Interviewer: The binder covers a patch of helices and adjoining loops on the antiterminator LoaP from Lachnospiraceae, where aromatic and aliphatic side chains lie among charged ones.

The target sequence is: MNKVMWYAVWVRSGQEDRVLELCKTFRHYHPDAYEECFIPTYEKYRKVKGQPTKQLAHLLPGYLFFVSDHPQELQKLLKRIPEFAKTLGDDDGAIPLYQEEVEFLQRYTGDERILKMSEGYLVGSELVVTDGPLKDYQGKVMKIDRHKRTAVLELEFLGRKMKVTVGLEVVRKV

The starting minibinder, 65 residues long, is: NEELIIKLKKKVKRAKANRKFYMELFRIARRLGEKKPARLFYRFYLMYRNRFRRLKEMLREAEAQ

Computed backbone of the complex, before any changes:
């Protein structure tokens, strides 16, 4: 029985959306390699013409993710696609995620693959999250930027410590 | 040398296979009337055809030494 796993593939930063569309085309024509290709994003607010507008940004810049139970077919296909072949080389492949990493993405980005805006307040220097996906987050929050409405999390992901930006509205400081 | 010739033969075989792969996808996309995918697959076909030709020439030169 083939097990469904998640795989990460590096792409050149700034190329993520174009490469995602390319992968959707290949999924349509070659459906046996993977079930889904996606880019996790996070919500942030930005003022556009004086109005707050919800926007999406890349949660893990430079990475695409594949859901597959046929890793050998996935690897073969990626090596046939020029955008991946240039960066993967002969022996490189899509990197399987640990179960903890899959659970993180599933829990915090859901079926839409979007980490939604969280809301909270500060007690001194400590954050209390009242609403949104960070409410249950137990990890380290490195930095809060009230003007940009963001927070920086420190995660261990793909065998390295990563700083990940997410949306956070701090409504008051106590 | 022998190591270079072996590597080139492997790369020629792979480029040939990829050329065929994209020609088949091009034919499918064209039959379905899907112009944008057809143009994409034809572009990749040309890239691997050109790579195949270049690698074959490199192999010929390496074998002549």
């Amino acid at each position: 029985m083939n097990k469904v796993m998640w795989y990460a593939v590096w792409v050149r930063s700034g190329q993520e959306d174009r490469v995602l569309e390319l992968c959707k085309t290949f999924r349509h024509y070659h459906p046996d390699a993977y079930e889904e290709c996606f880019i996790p994003t996070y919500e942030k607010y930005r003022k556009v013409k004086g109005q707050p507008t919800k926007q999406l940004a890349h949660l893990l810049p430079g990475y695409l993710f594949f859901v597959s139970d046929h890793p050998q077919e996935l690897q073969k296909l990626l090596k046939r696609i020029p955008e991946f072949a240039k960066t993967l080389g002969d022996d490189d492949g899509a990197i399987p995620l640990y179960q903890e990493e899959v659970e993180f993405l599933q829990r915090y980005t859901g079926d839409e693959r979007i980490l939604k805006m969280s809301e909270g307040y500060l007690v001194g220097s400590e954050l209390v999250v009242t609403d949104g996906p960070l409410k249950d987050y137990q990890g380290k929050v490195m930095k809060i930027d009230r003007h940009k409405r963001t927070a920086v999390l420190e995660l261990e992901f793909l065998g390295r410590k990563m700083k990940v930006t997410v949306g956070l509205e701090v409504v008051r400081k106590v | 040398n022998e190591e270079l010739i072996i590597k080139l033969k492997k790369k020629v075989k792979r480029a040939k296979a990829n050329r065929k792969f994209y020609m088949e996808l091009f034919r499918i996309a064209r039959r379905l009337g899907e112009k944008k995918p057809a143009r994409l697959f034809y572009r990749f076909y040309l890239m691997y055809r050109n790579r195949f030709r270049r690698l074959k020439e490199m192999l010929r030169e390496a074998e002549a030494q």

How do they meet?

Designer: Through two binder helices. On the first, N18, F21 and Y22 gather around target R80, while L25, I28 and A29 lie against target Y29. On the second, F41 meets target F26 and Y29, and Y48 hydrogen-bonds to the backbone of target R80. All structures and binding effects here are computed, so experiments might show otherwise.

Interviewer: What does F21E+A29I+F41V do?

Designer: It brings a large predicted loss, with no reliable bound pose. Originally, binder F21 rests against target H30, L77 and R80, and binder A29 and F41 both touch target Y29. Removing two aromatic rings while enlarging the alanine probably spoils that fit, though no single substitution can be blamed.

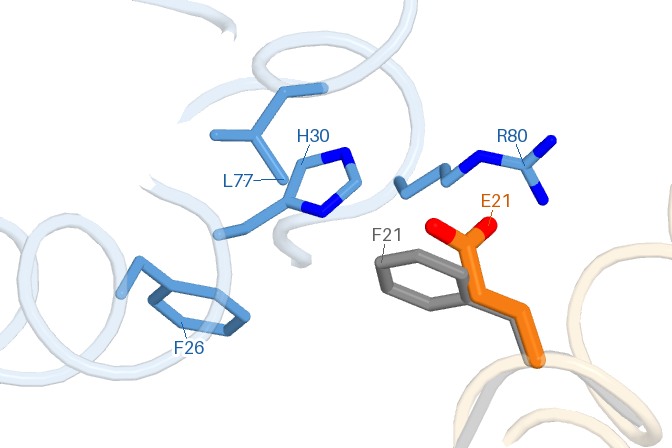
F21E is overlaid on the earlier pose near target F26, H30, L77 and R80, with the old side chain gray, the new one orange and target residues blue. These views use one predicted model apiece and draw its polar contacts as dashes; the text counts only contacts that most of the models share.

Interviewer: And A17D+L32R+M47W?

Designer: The calculation favors it, and it becomes the running best. On the binder's second helix, W47 keeps methionine's contact with target P82 and also reaches target K86. Binder positions 17 and 32 only graze the target before and after. The broader ring may help, but its effect is not isolated.

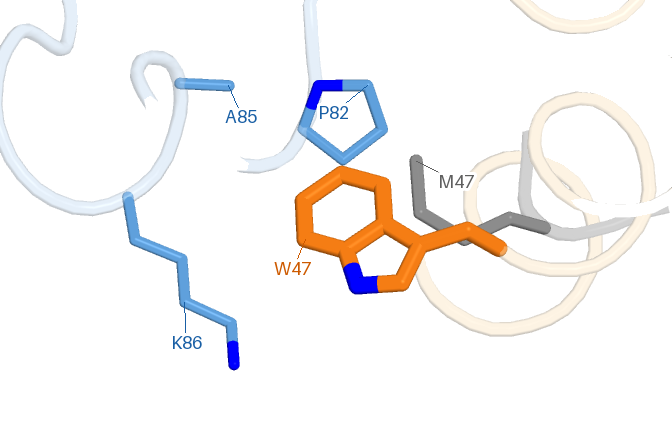
M47W is shown with target P82, A85 and K86.

Interviewer: How does Y22F+E34W+Y48V fare?

Designer: It is strongly disfavored by the calculation and cannot be placed with confidence. Binder Y22 and Y48 lose the hydroxyls that can bond to the backbone of target R80, and loop residue E34 loses the group that bonds to target Y29. Those polar anchors plausibly hold the binder in register.

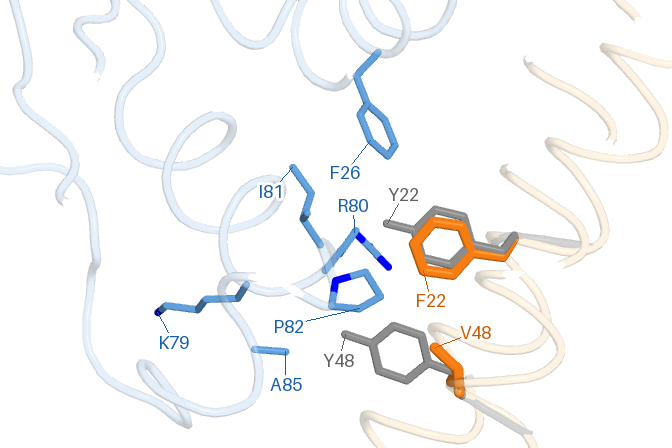
Y22F and Y48V are overlaid on the earlier pose near target F26, R80 and P82.

Interviewer: What about R14E+Y22W+R51W?

Designer: A predicted gain, so all three carry forward. Binder W22 keeps the packing on target F26 and R80 and the backbone hydrogen bond, and adds target I81. Tryptophan offers a larger ring that still donates a hydrogen bond, which may explain the result. Meanwhile, binder position 14 trades a salt bridge with target D90 for a like-charge pairing, and position 51 has no steady contact either way.

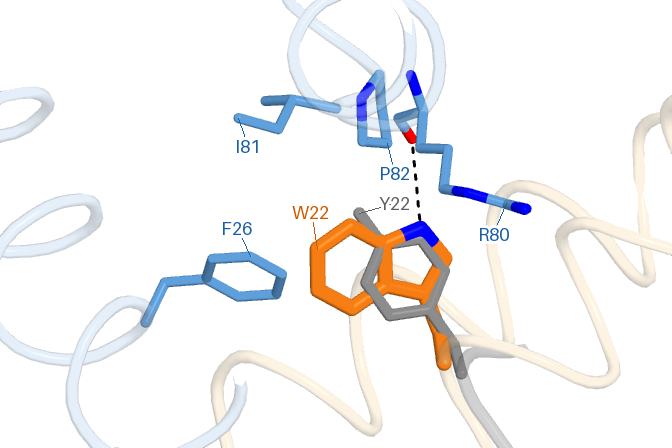
Y22W appears beside target F26, R80, I81 and P82.

Interviewer: What happens with M23Y+Y48I?

Designer: The predicted effect is strongly negative. Binder I48 still touches target P82 but gives up tyrosine's packing on target R80 and its hydrogen bonds to the K79 and R80 backbone. Neither residue at binder position 23 steadily contacts the target, so Y48I is the likelier cause.

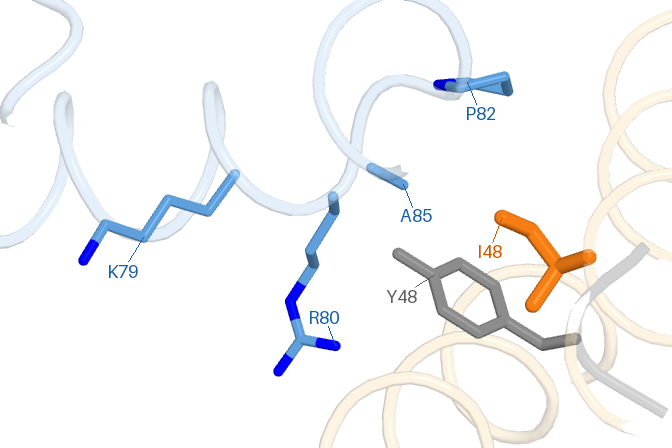
Y48I is shown with target K79, R80, P82 and A85.

Interviewer: And E14D+L40V?

Designer: The prediction is essentially unchanged, and the running best stays. The shorter binder D14 no longer sits near target D90, while V40, on the second helix, nearly lets go of target L22. Less repulsion might offset less packing, or both might matter little.

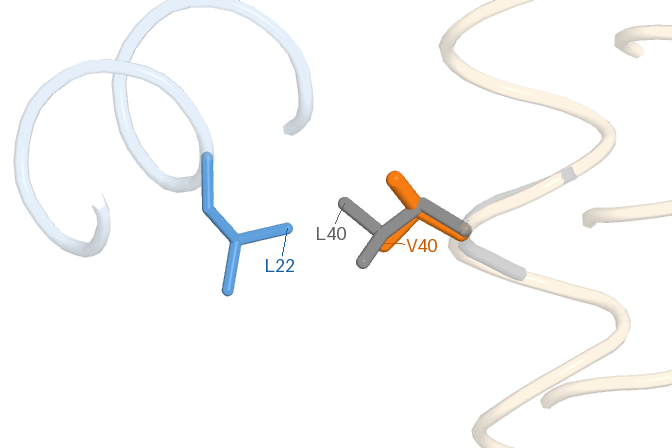
L40V appears next to target L22.

Interviewer: What comes of A29D+R32V+W47R?

Designer: A large predicted loss, without a dependable pose. In the running best, binder A29 and R32 lie against target Y29, and W47 covers target P82 and K86. Burying an aspartate against a ring could be costly, as could putting arginine beside a lysine.

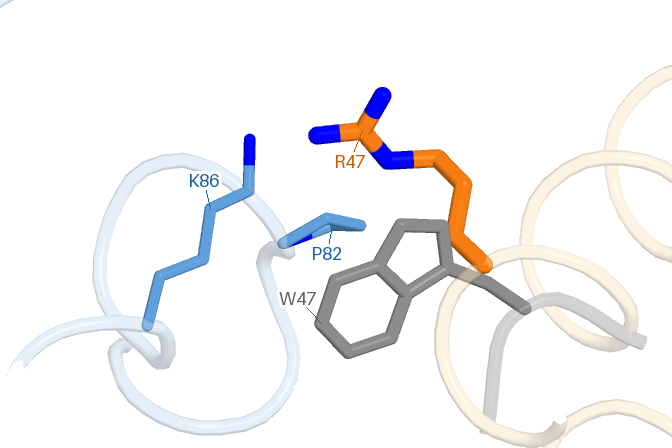
W47R is shown with target P82 and K86.

Interviewer: How about R32K+W47E?

Designer: The calculation strongly disfavors it. Binder E47 keeps target P82 and forms a salt bridge with K86 in place of packing. However, binder K32 only brushes target Y29, and Y48 loses its bond to the backbone of target K79. An exposed salt bridge apparently cannot make up for these combined losses.

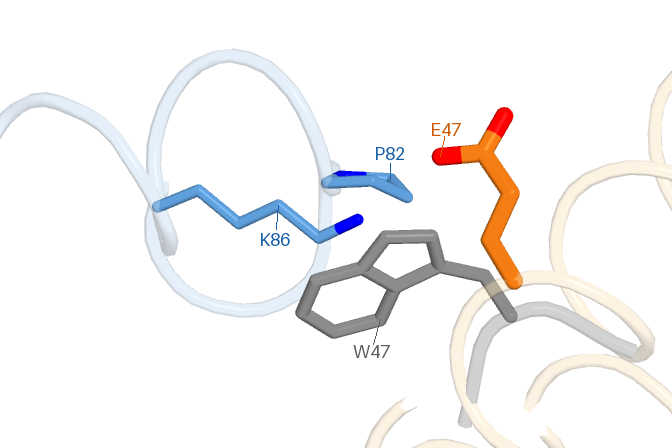
W47E appears beside target P82 and K86.

Interviewer: What does E14R+D17K+L25Q give?

Designer: A strongly negative predicted effect, and no trustworthy pose. Binder D17 and L25 make only glancing contact with target R80 and Y29, respectively, and R14 restores a starting residue, so the contacts do not explain a loss this large.

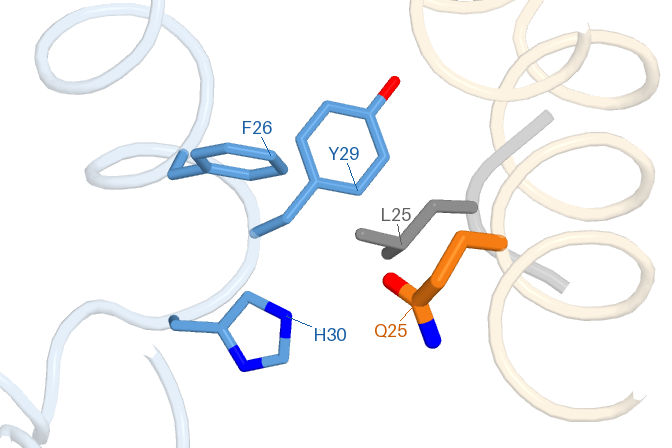
L25Q is shown with target F26, Y29 and H30.

Interviewer: And D17N+E34Q+F44R?

Designer: That variant is a predicted loss. Binder N17 and Q34 preserve the old contacts. On the second helix, R44 still lies against target L22 and P82 and gains a salt bridge with E83, but it also approaches the target's positive R18. That repulsion, or a charge on a nonpolar patch, may outweigh the new pairing.

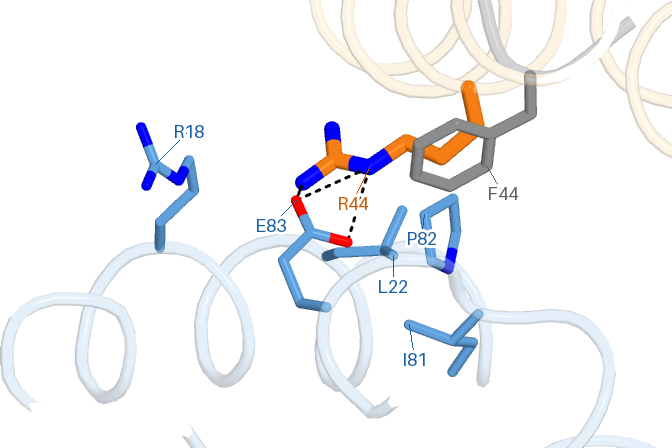
F44R appears among target R18, L22, P82 and E83.

Interviewer: Where does R32Y+F41Q+Y48E land?

Designer: It is heavily disfavored by the calculation, leaving the pose uncertain. It replaces binder R32 at target Y29, F41 at target F26 and Y29, and Y48 at target K79, R80 and P82. Flexible polar side chains are probably poor stand-ins for the rings at 41 and 48.

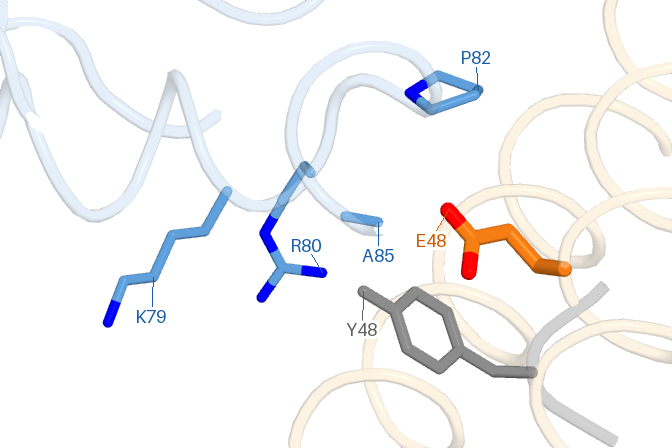
Y48E is shown with target K79, R80, P82 and A85.

Interviewer: What about I28V+F44A?

Designer: The predicted effect is positive, making this the running best. Binder V28 retains target Y29, and A44 retains target P82 while releasing L22. Elsewhere, binder W22 exchanges target I81 for L22 and binder K36 gains a salt bridge with target E21, though some other packing is lost. Smaller side chains may let the helices settle differently, but both new contacts also appear in the F44R variant, so they cannot be the whole explanation.

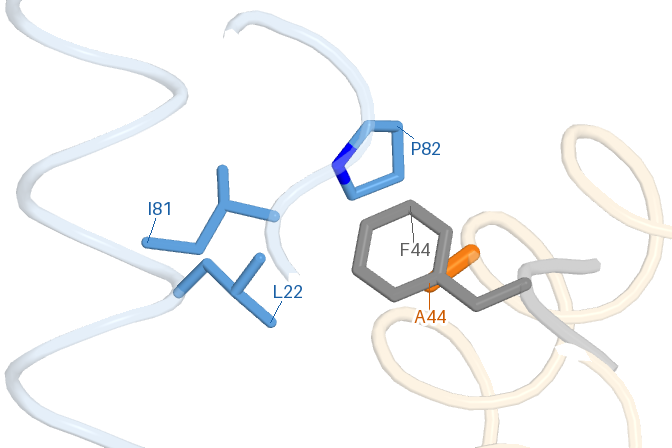
F44A appears beside target L22, I81 and P82.

Interviewer: How does R27E+W47M+W51M compare?

Designer: It is about neutral in the calculation and is not kept. In the running best, binder W47 touches target P82, A85 and K86, and W51 now touches K86 too. Binder M47 instead meets target P82 and E83, M51 meets target A85, and position 27 stays off the interface. New hydrogen bonds from binder K11 to the backbone of target K86 and G89 may compensate for the lost rings.

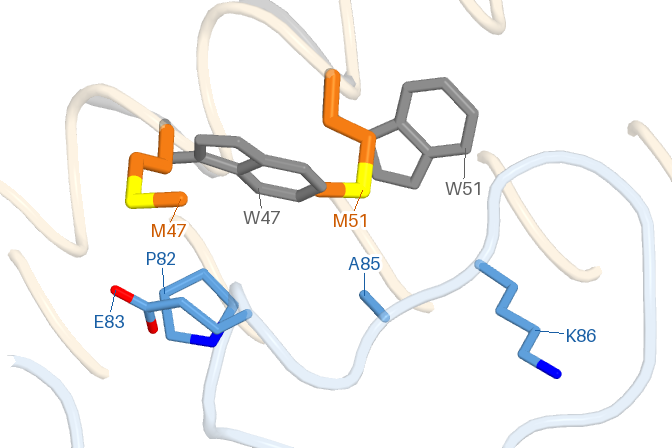
W47M and W51M are shown with target P82, E83, A85 and K86.

Interviewer: And N18Q+L40A+A44W?

Designer: The predicted loss is large, and no convincing pose emerges. Beforehand, binder N18 hydrogen-bonds to target R80, L40 rests on target E21 and T25, and A44 touches target P82. Position 44 accommodates phenylalanine, but tryptophan may be too bulky. The longer amide at 18 or the gap left at 40 could equally contribute.

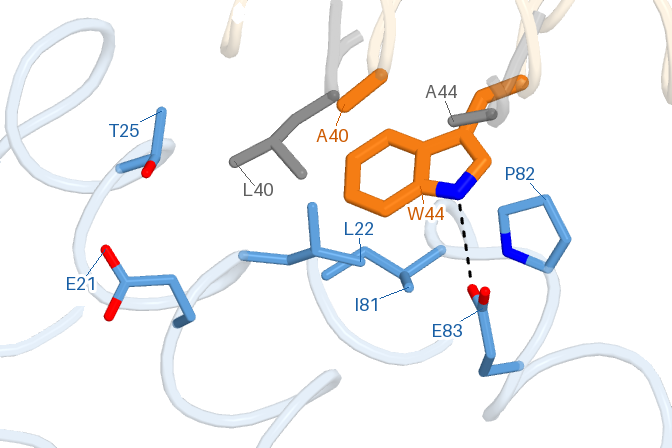
A44W and L40A appear near target E21, L22, T25 and P82.

Interviewer: What follows from E34D+Y48M?

Designer: It is disfavored by the calculation. Binder D34 maintains the hydrogen bond to target Y29 and adds packing there. Binder M48 holds only target P82, losing R80, A85 and the backbone hydrogen bond, which again suggests that the tyrosine matters.

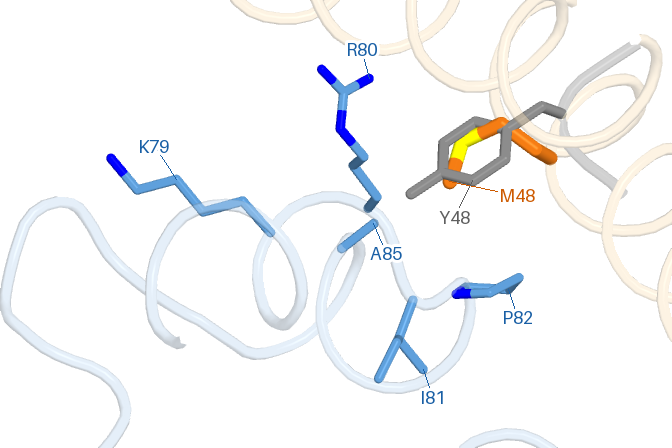
Y48M is shown with target R80, P82 and A85.

Interviewer: What about E34V+F41E+R43Q?

Designer: The predicted effect is strongly negative, with no reliable placement. Binder Q43 removes a like charge near target R18, but the V34 side chain cannot hydrogen-bond to target Y29. Binder E41 also puts a carboxylate where phenylalanine nestles among target L22, T25, F26 and Y29, probably an expensive place to bury a charge.

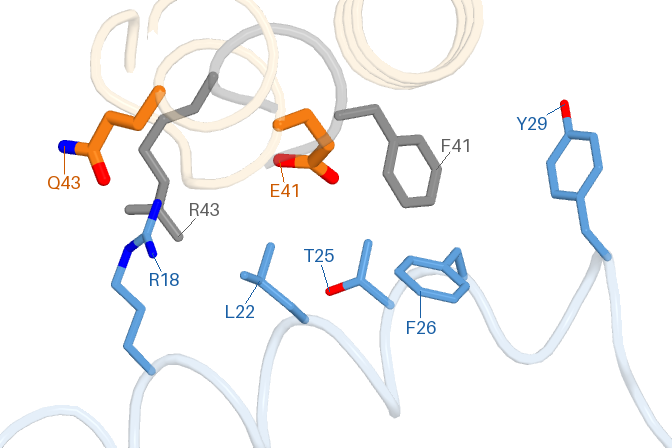
F41E and R43Q appear with target R18, L22, T25, F26 and Y29.

Interviewer: Which design is best overall?

Designer: The one carrying R14E+A17D+Y22W+I28V+L32R+F44A+M47W+R51W. It shows a large predicted gain over the start, with a confidently modelled interface.

Its sequence is: NEELIIKLKKKVKEAKDNRKFWMELFRVARRRGEKKPARLFYRAYLWYRNWFRRLKEMLREAEAQ

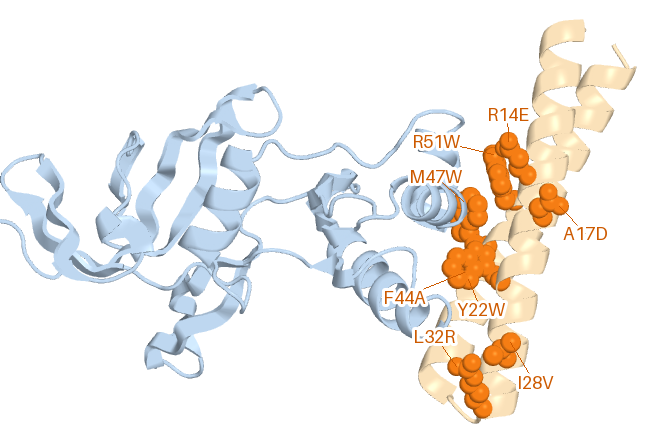
The whole final complex has the target in pale blue and the binder in pale orange, with side chains that differ from the start as orange spheres.

Interviewer: So what does this target want from a binder?

Designer: The predictions favor aromatic hydrogen-bond donors, binder W22 and Y48, at the backbone of target R80, with binder N18 and F21 against that same arginine. They favor a nonpolar ring at binder 41, against target F26 and Y29. Target Y29 is also enclosed by binder L25, V28, A29, R32 and P37, with a hydrogen-bonding side chain at 34. Near target P82, alanine suffices at binder 44, and tryptophan or methionine can serve at 47.

The predictions argue against replacing binder F41 or Y48, since every variant doing so loses. Variants putting charge at binder 21, 29, 44 or 47 also lose, even where a salt bridge forms. Because the substitutions always come in groups, these preferences for individual positions remain inferences.